The surface this nanobody covers on its target, a DUF5615 domain-containing protein from Cyanophyceae, consists mainly of a helical stretch and a strand, with neighbouring loops. It offers charged side chains, nonpolar patches and exposed backbone.

Target sequence: MRILLDECAPRPLKRELADYEIRTVTEMGWSGKKNGALLRLMNQEGFTVLLTTDQNLRYQQNLEQMDVAVIVLIAPSNRLADLVPLIPGVRDVLRTITSGQVVEVGAEQNVGEVER

Starting nanobody: QVQLQESGGGLVQAGGSLRLSCAASGSIDEIGLMGWYRQAPGKQRELVAAITSDGMWIYANSVKGRFTISRDNAANTVYLQMNSLKPEDTAVYYCNVEDHGWPEEQNDYWGQGTQVTVSS

Numbering runs sequentially along each chain and follows no antibody scheme. All structures and changes in binding described here are computed predictions, not laboratory observations.

At the start, the binder's CDR2 lies along the target strand, while CDR1 and CDR3 reach the helical face. Each variant is built on the best design so far, called the template, and compared with it.

What happens with methionine in place of the binder's Glu98, lysine in place of His100 and glycine in place of Pro103?

The variant underperforms badly in silico. Glu98 forms a salt bridge with target Arg95 but lies near the like-charged Asp92, whereas Met98 only grazes Arg95. The other two positions make no steady contact. The pose shifts, and the contacts do not single out a responsible mutation.

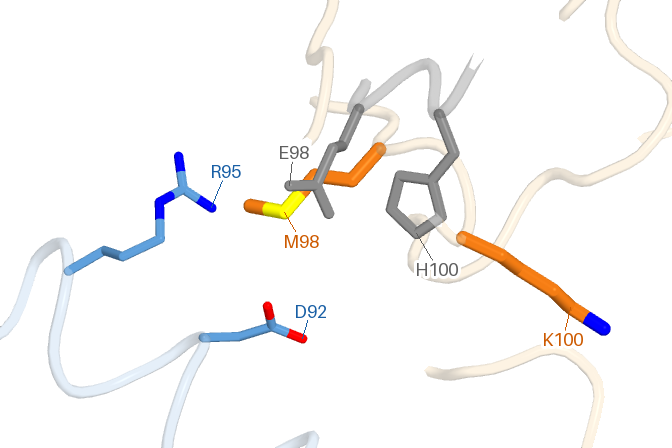
Methionine in place of Glu98 and lysine in place of His100 are shown with target Asp92 and Arg95, with old side chains gray, new ones orange and target residues blue. Each close-up shows one of several predicted models, with close polar atoms joined by dashes; the text counts only contacts that most of the models share.

How does the binder fare with isoleucine in place of Met56, lysine in place of His100 and valine in place of Gln106?

It outperforms the start in silico and becomes the template. Ile56 keeps methionine's contact with target Pro88 but gives up Leu86 and Val105, while binder Gly55 gains a backbone hydrogen bond to target Glu108. Contacts at the other two positions remain negligible. Beta-branched isoleucine may favor an extended backbone suited to strand pairing, though its effect is not isolated.

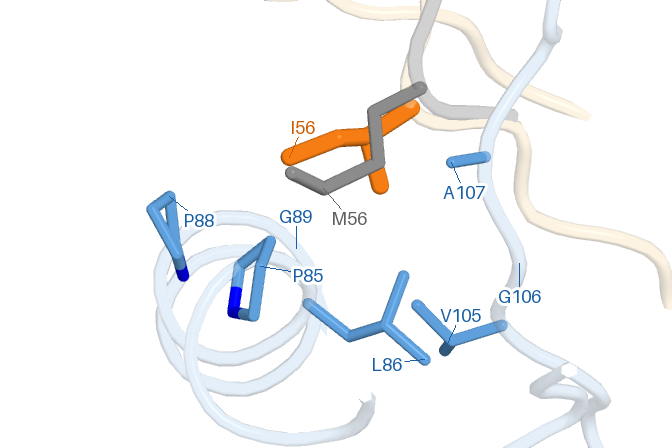
Isoleucine in place of Met56 appears with target Leu86, Pro88 and Val105.

What follows from proline in place of the binder's Ile58 and aspartate in place of Glu98?

This pair greatly underperforms in silico, with no reliable pose. Ile58 normally rests against target Gly89, Val93 and Val105. Proline could distort the paired CDR2 backbone, and the shorter aspartate may reach target Arg95 less easily.

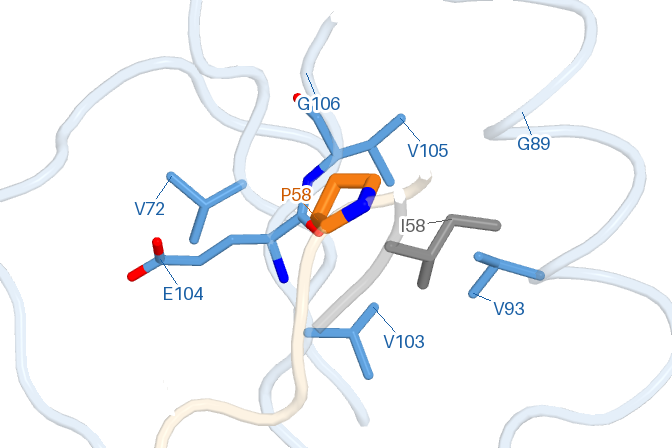
Proline in place of Ile58 is overlaid on the template's pose near target Gly89, Val93 and Val105.

What about serine in place of Gly55 and leucine in place of Trp57, both in CDR2?

In silico, the variant underperforms by a wide margin. Trp57 spreads across target Ile74 and Glu104 through Glu108. Leucine retains the backbone bond to target Gly106 but packs only against Glu108, and Ser55 loses glycine's backbone bond to that residue. Both losses plausibly matter.

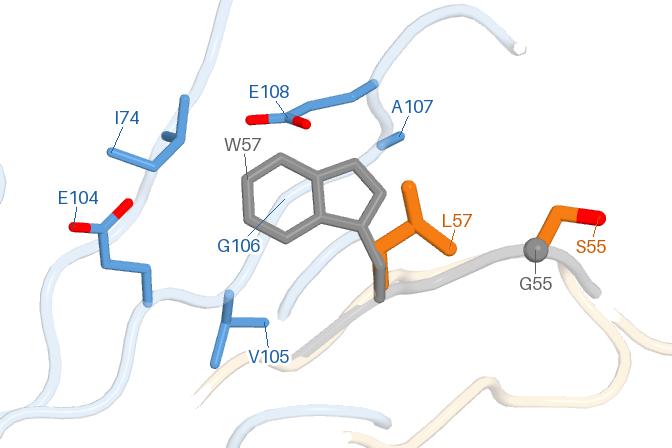
Leucine in place of Trp57 and serine in place of Gly55 are drawn with target Ile74 and Glu104 through Glu108.

Suppose the binder has tyrosine in place of Ile58, isoleucine in place of Val106 and asparagine in place of Asp108?

It underperforms heavily in silico and cannot be placed with confidence. Tyrosine may be too bulky for the space beside target Val93 and Val105, while asparagine lacks the charge behind Asp108's salt bridge to target Arg95.

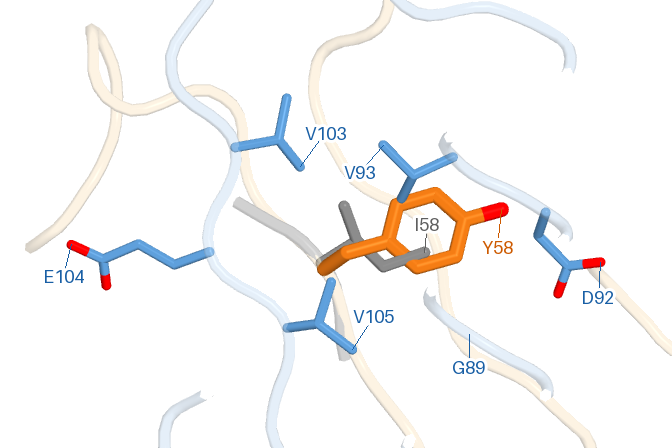
Tyrosine in place of Ile58 is shown among target Gly89, Val93 and Val105.

How do arginine in place of Leu33, tyrosine in place of Ile56, methionine in place of Trp57 and glutamate in place of Asp108 affect the binder?

The result underperforms severely in silico. The original residues contact target Asp92, Pro88, the strand and Arg95, respectively. Losing tryptophan's broad ring is one suspect, but the new pose is too uncertain to tell.

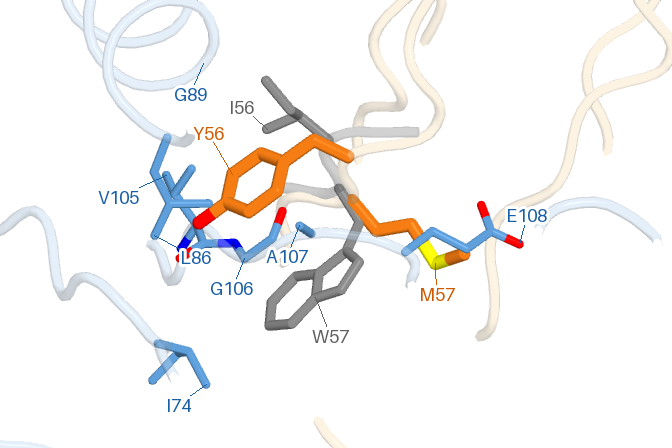
Methionine in place of Trp57 and tyrosine in place of Ile56 are superimposed on the template's pose near target Ile74, Leu86 and Val105.

What comes of arginine in place of the binder's Leu33, alanine in place of Ile51 and proline in place of Tyr59?

With these mutations, the design underperforms sharply in silico, and no dependable pose emerges. Tyr59 pairs its backbone with target Glu104, which proline, lacking an amide hydrogen, could disrupt. Replacing Leu33 beside target Asp92 may also contribute, while Ile51 has only a faint contact to lose.

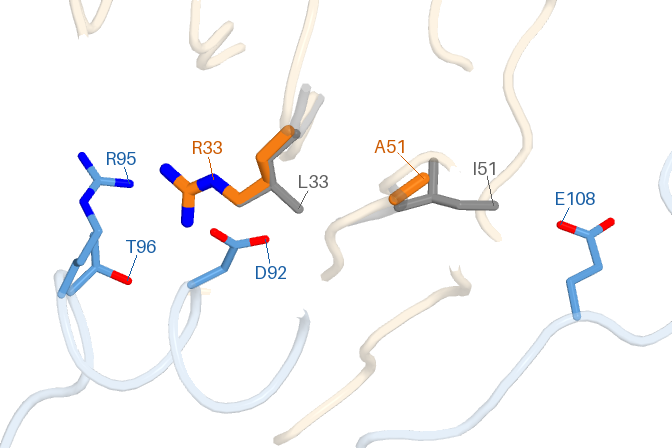
Arginine in place of Leu33 and alanine in place of Ile51 are laid onto the template's pose with target Asp92, Arg95 and Glu108.

What if CDR2 carries asparagine in place of Gly55, methionine in place of Ile56 and asparagine in place of Trp57?

It greatly underperforms in silico, leaving the binder's placement uncertain. Methionine is compatible with the starting interface, so suspicion falls on the asparagines, which replace a flexible glycine and a large aromatic residue along the target strand.

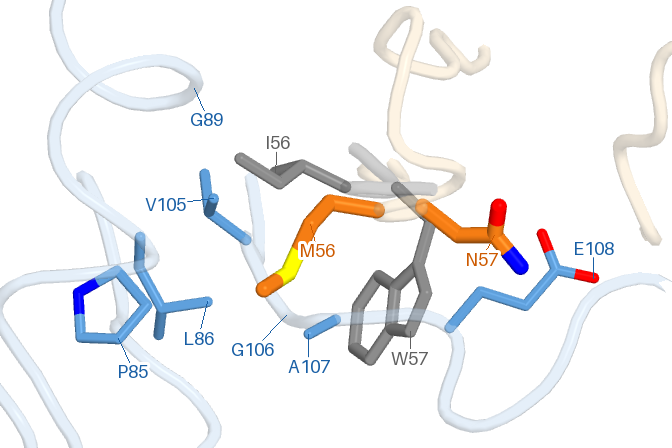
Asparagine in place of Trp57 and methionine in place of Ile56 are overlaid on the template's pose beside target Leu86 and Val105 through Glu108.

How does the binder respond to tyrosine in place of each of Gly55, Trp57 and Glu98, plus histidine in place of Tyr59?

It underperforms markedly in silico. Backbone bonds to target Glu104 and Gly106 survive, but Tyr55 loses the one to Glu108. Tyr57 no longer packs against target Ile74, Glu104 or Val105, suggesting that aromatic character alone is insufficient. Tyr98 leans on target Arg95 without a salt bridge.

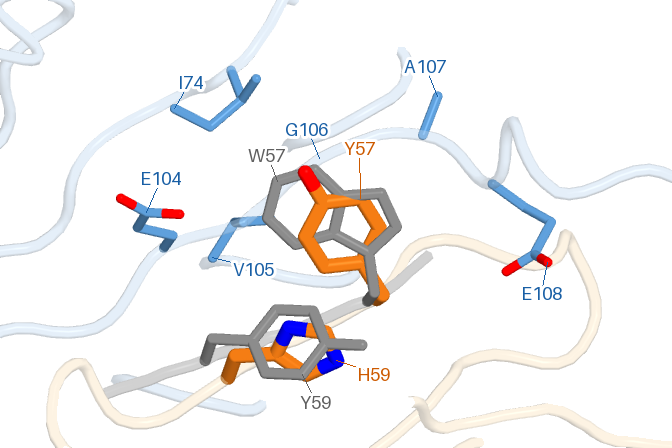
Tyrosine in place of Trp57 and histidine in place of Tyr59 appear with target Ile74 and Glu104 through Glu108.

And with aspartate in place of the binder's Leu33, phenylalanine in place of Ile58 and isoleucine in place of Val106?

This variant underperforms badly in silico and yields no trustworthy pose. Aspartate would bring a like charge toward target Asp92, and phenylalanine, like tyrosine earlier, may crowd target Val93 and Val105.

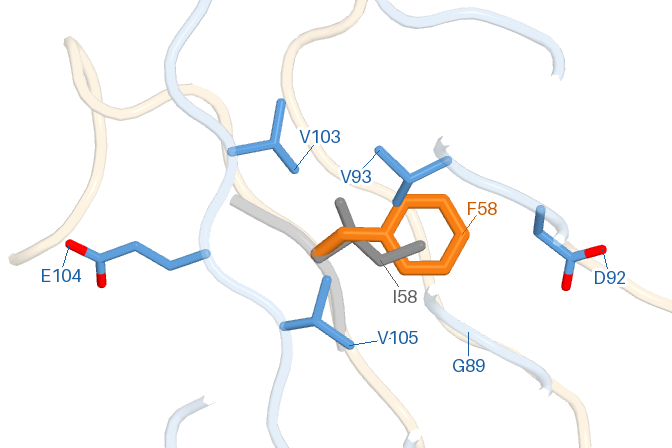
Phenylalanine in place of Ile58 is drawn with target Gly89, Val93 and Val105.

What is the effect of asparagine in place of the binder's Gly32 and methionine in place of Glu98?

The variant outperforms the template in silico, and both mutations carry forward. Asn32 lightly touches target Asp92, where glycine makes no steady contact, and Met98 packs against target Arg95. Relief of repulsion from Asp92 may outweigh the lost salt bridge. Met98 also appears in the first variant, so its context evidently matters.

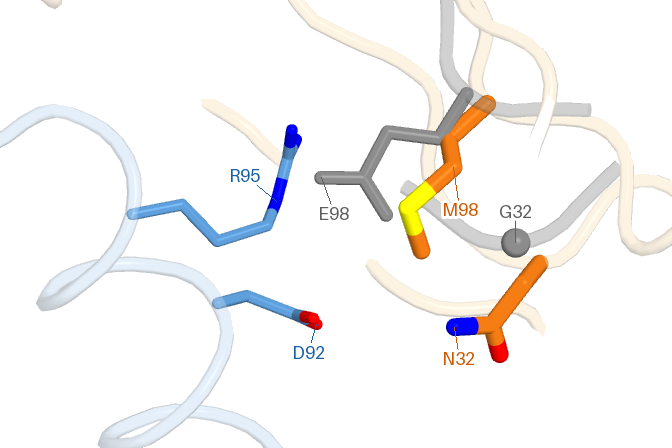
Methionine in place of Glu98 and asparagine in place of Gly32 are shown with target Asp92 and Arg95.

Where do glutamate in place of Ile51 and threonine in place of Ile56 leave the binder?

It underperforms by a large margin in silico, without a credible pose. Glutamate could repel target Glu108, which Ile51 just brushes, and threonine offers less nonpolar surface toward the target's helical face.

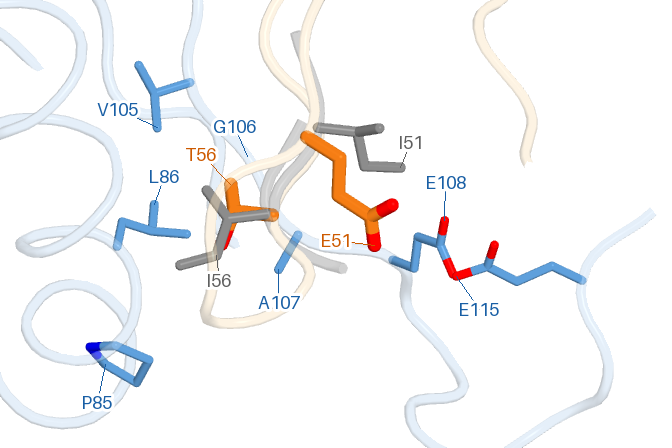
Threonine in place of Ile56 and glutamate in place of Ile51 are laid onto the template's pose near target Leu86, Ala107 and Glu108.

What happens when the binder takes threonine in place of Leu33, alanine in place of Ile58, proline in place of Trp102 and glycine in place of Pro103?

The combination outperforms the template in silico and replaces it. Thr33 keeps the packing against target Asp92 and adds a hydrogen bond, as suits a hydroxyl beside a carboxylate. Ala58 only skims target Val93 and Val105, but binder Ile56 gains contact with target Leu86 and Ala107, perhaps because CDR2 has room to settle. Neither CDR3 position makes steady contact before or after, and no single mutation can be credited.

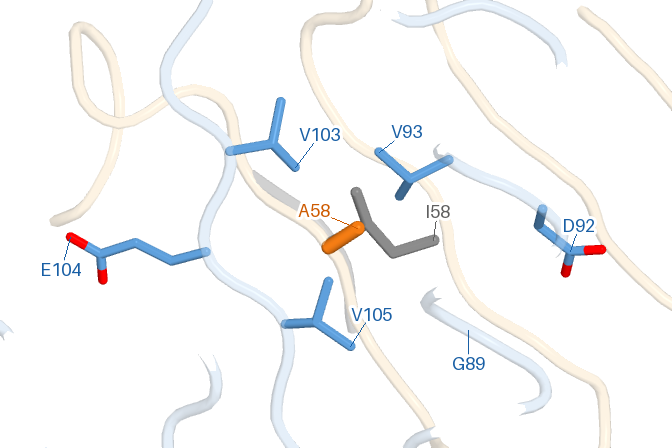
Alanine in place of Ile58 appears with target Val93 and Val103 through Val105.

How about tyrosine in place of the binder's Thr33, phenylalanine in place of Trp57, lysine in place of Tyr59 and aspartate in place of Val106?

In silico, this set underperforms heavily. Tyr33 loses the hydrogen bond to target Asp92. Phe57 loses contact with target Ile74 and, lacking tryptophan's ring nitrogen, the bond to target Ala107's backbone. Asp106 scarcely reaches target Arg95, against which valine packs, whereas Lys59 preserves the backbone pairing.

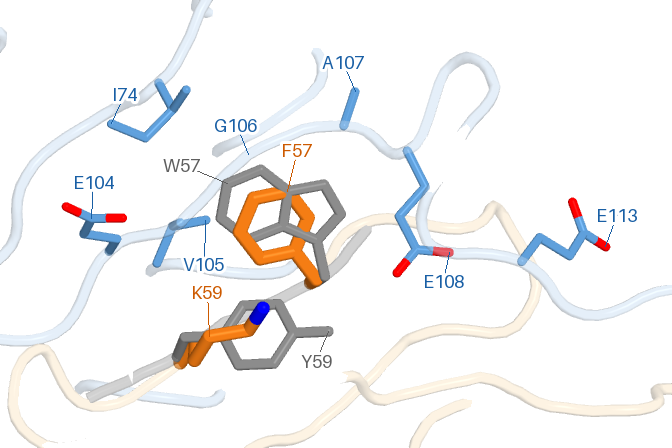
Phenylalanine in place of Trp57 and lysine in place of Tyr59 are drawn with target Ile74 and Glu104 through Glu108.

What results from histidine in place of Gly55, tyrosine in place of Ile56 and arginine in place of Trp57 in CDR2?

The binder underperforms severely in silico and adopts a different pose. Its backbone bonds to target Gly106 and Glu108 disappear. Tyr56 meets target Pro85 and Ala107, but Arg57 merely grazes target Arg116, suggesting that CDR2 has lost its anchor.

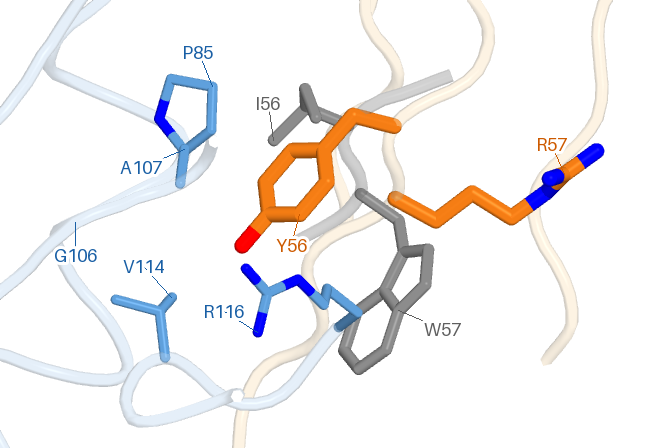
Tyrosine in place of Ile56 and arginine in place of Trp57 appear with target Pro85, Ala107 and Arg116, with the template laid onto the variant's pose.

What do serine in place of Glu30, threonine in place of Ser53 and glycine in place of Asp54 do for the binder?

The variant roughly matches the template in silico and is not adopted. None of the original residues steadily contacts the target, and afterward only Gly54 brushes target Val111, consistent with positions on the interface's fringe.

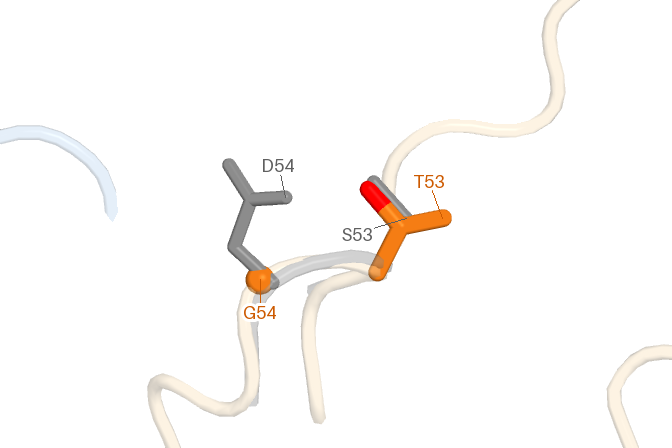
Glycine in place of Asp54 and threonine in place of Ser53 are shown, with no target residue close enough to draw.

The best design is therefore the template carrying Asn32, Thr33, Ile56, Ala58, Met98, Lys100, Pro102, Gly103 and Val106. It far outperforms the start in silico and has a confidently predicted interface, even though it contains all three mutations of the unsuccessful first variant.

Final nanobody: QVQLQESGGGLVQAGGSLRLSCAASGSIDEINTMGWYRQAPGKQRELVAAITSDGIWAYANSVKGRFTISRDNAANTVYLQMNSLKPEDTAVYYCNVMDKGPGEEVNDYWGQGTQVTVSS

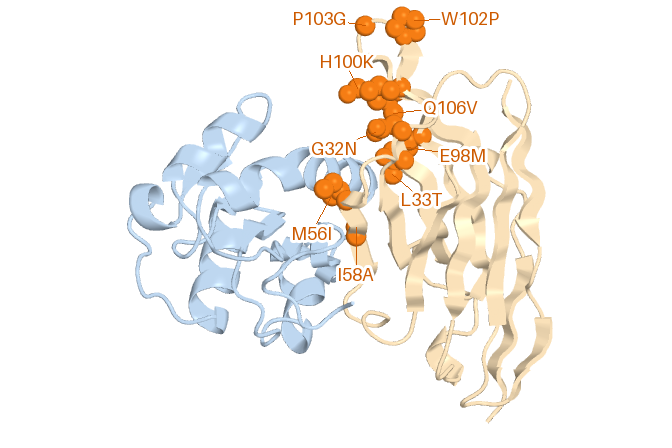
The whole final complex shows the target in pale blue and the binder in pale orange, with side chains that differ from the start as orange spheres.

Along the target strand, the predictions favor backbone pairing of binder Gly55, Trp57, Tyr59 and Asn61 with target Glu108, Gly106, Glu104 and Val102, respectively. They favor glycine at binder position 55, tryptophan's broad, hydrogen-bonding ring at 57, and compact nonpolar residues at 56 and 58, with Lys64 supplying a salt bridge to target Glu104.

On the helical face, they favor a small hydrogen-bond donor at binder position 33 for target Asp92 and an uncharged, flexible side chain at 98. Binder Val106 and Asp108 engage target Arg95, and binder Tyr37 hydrogen-bonds to target Thr96. Although the evidence comes from combined mutations, the predictions argue against replacing the binder's Gly55 or Trp57, putting proline in its paired strand or an aromatic ring at 58, and adding negative charge near target Asp92 or Glu108.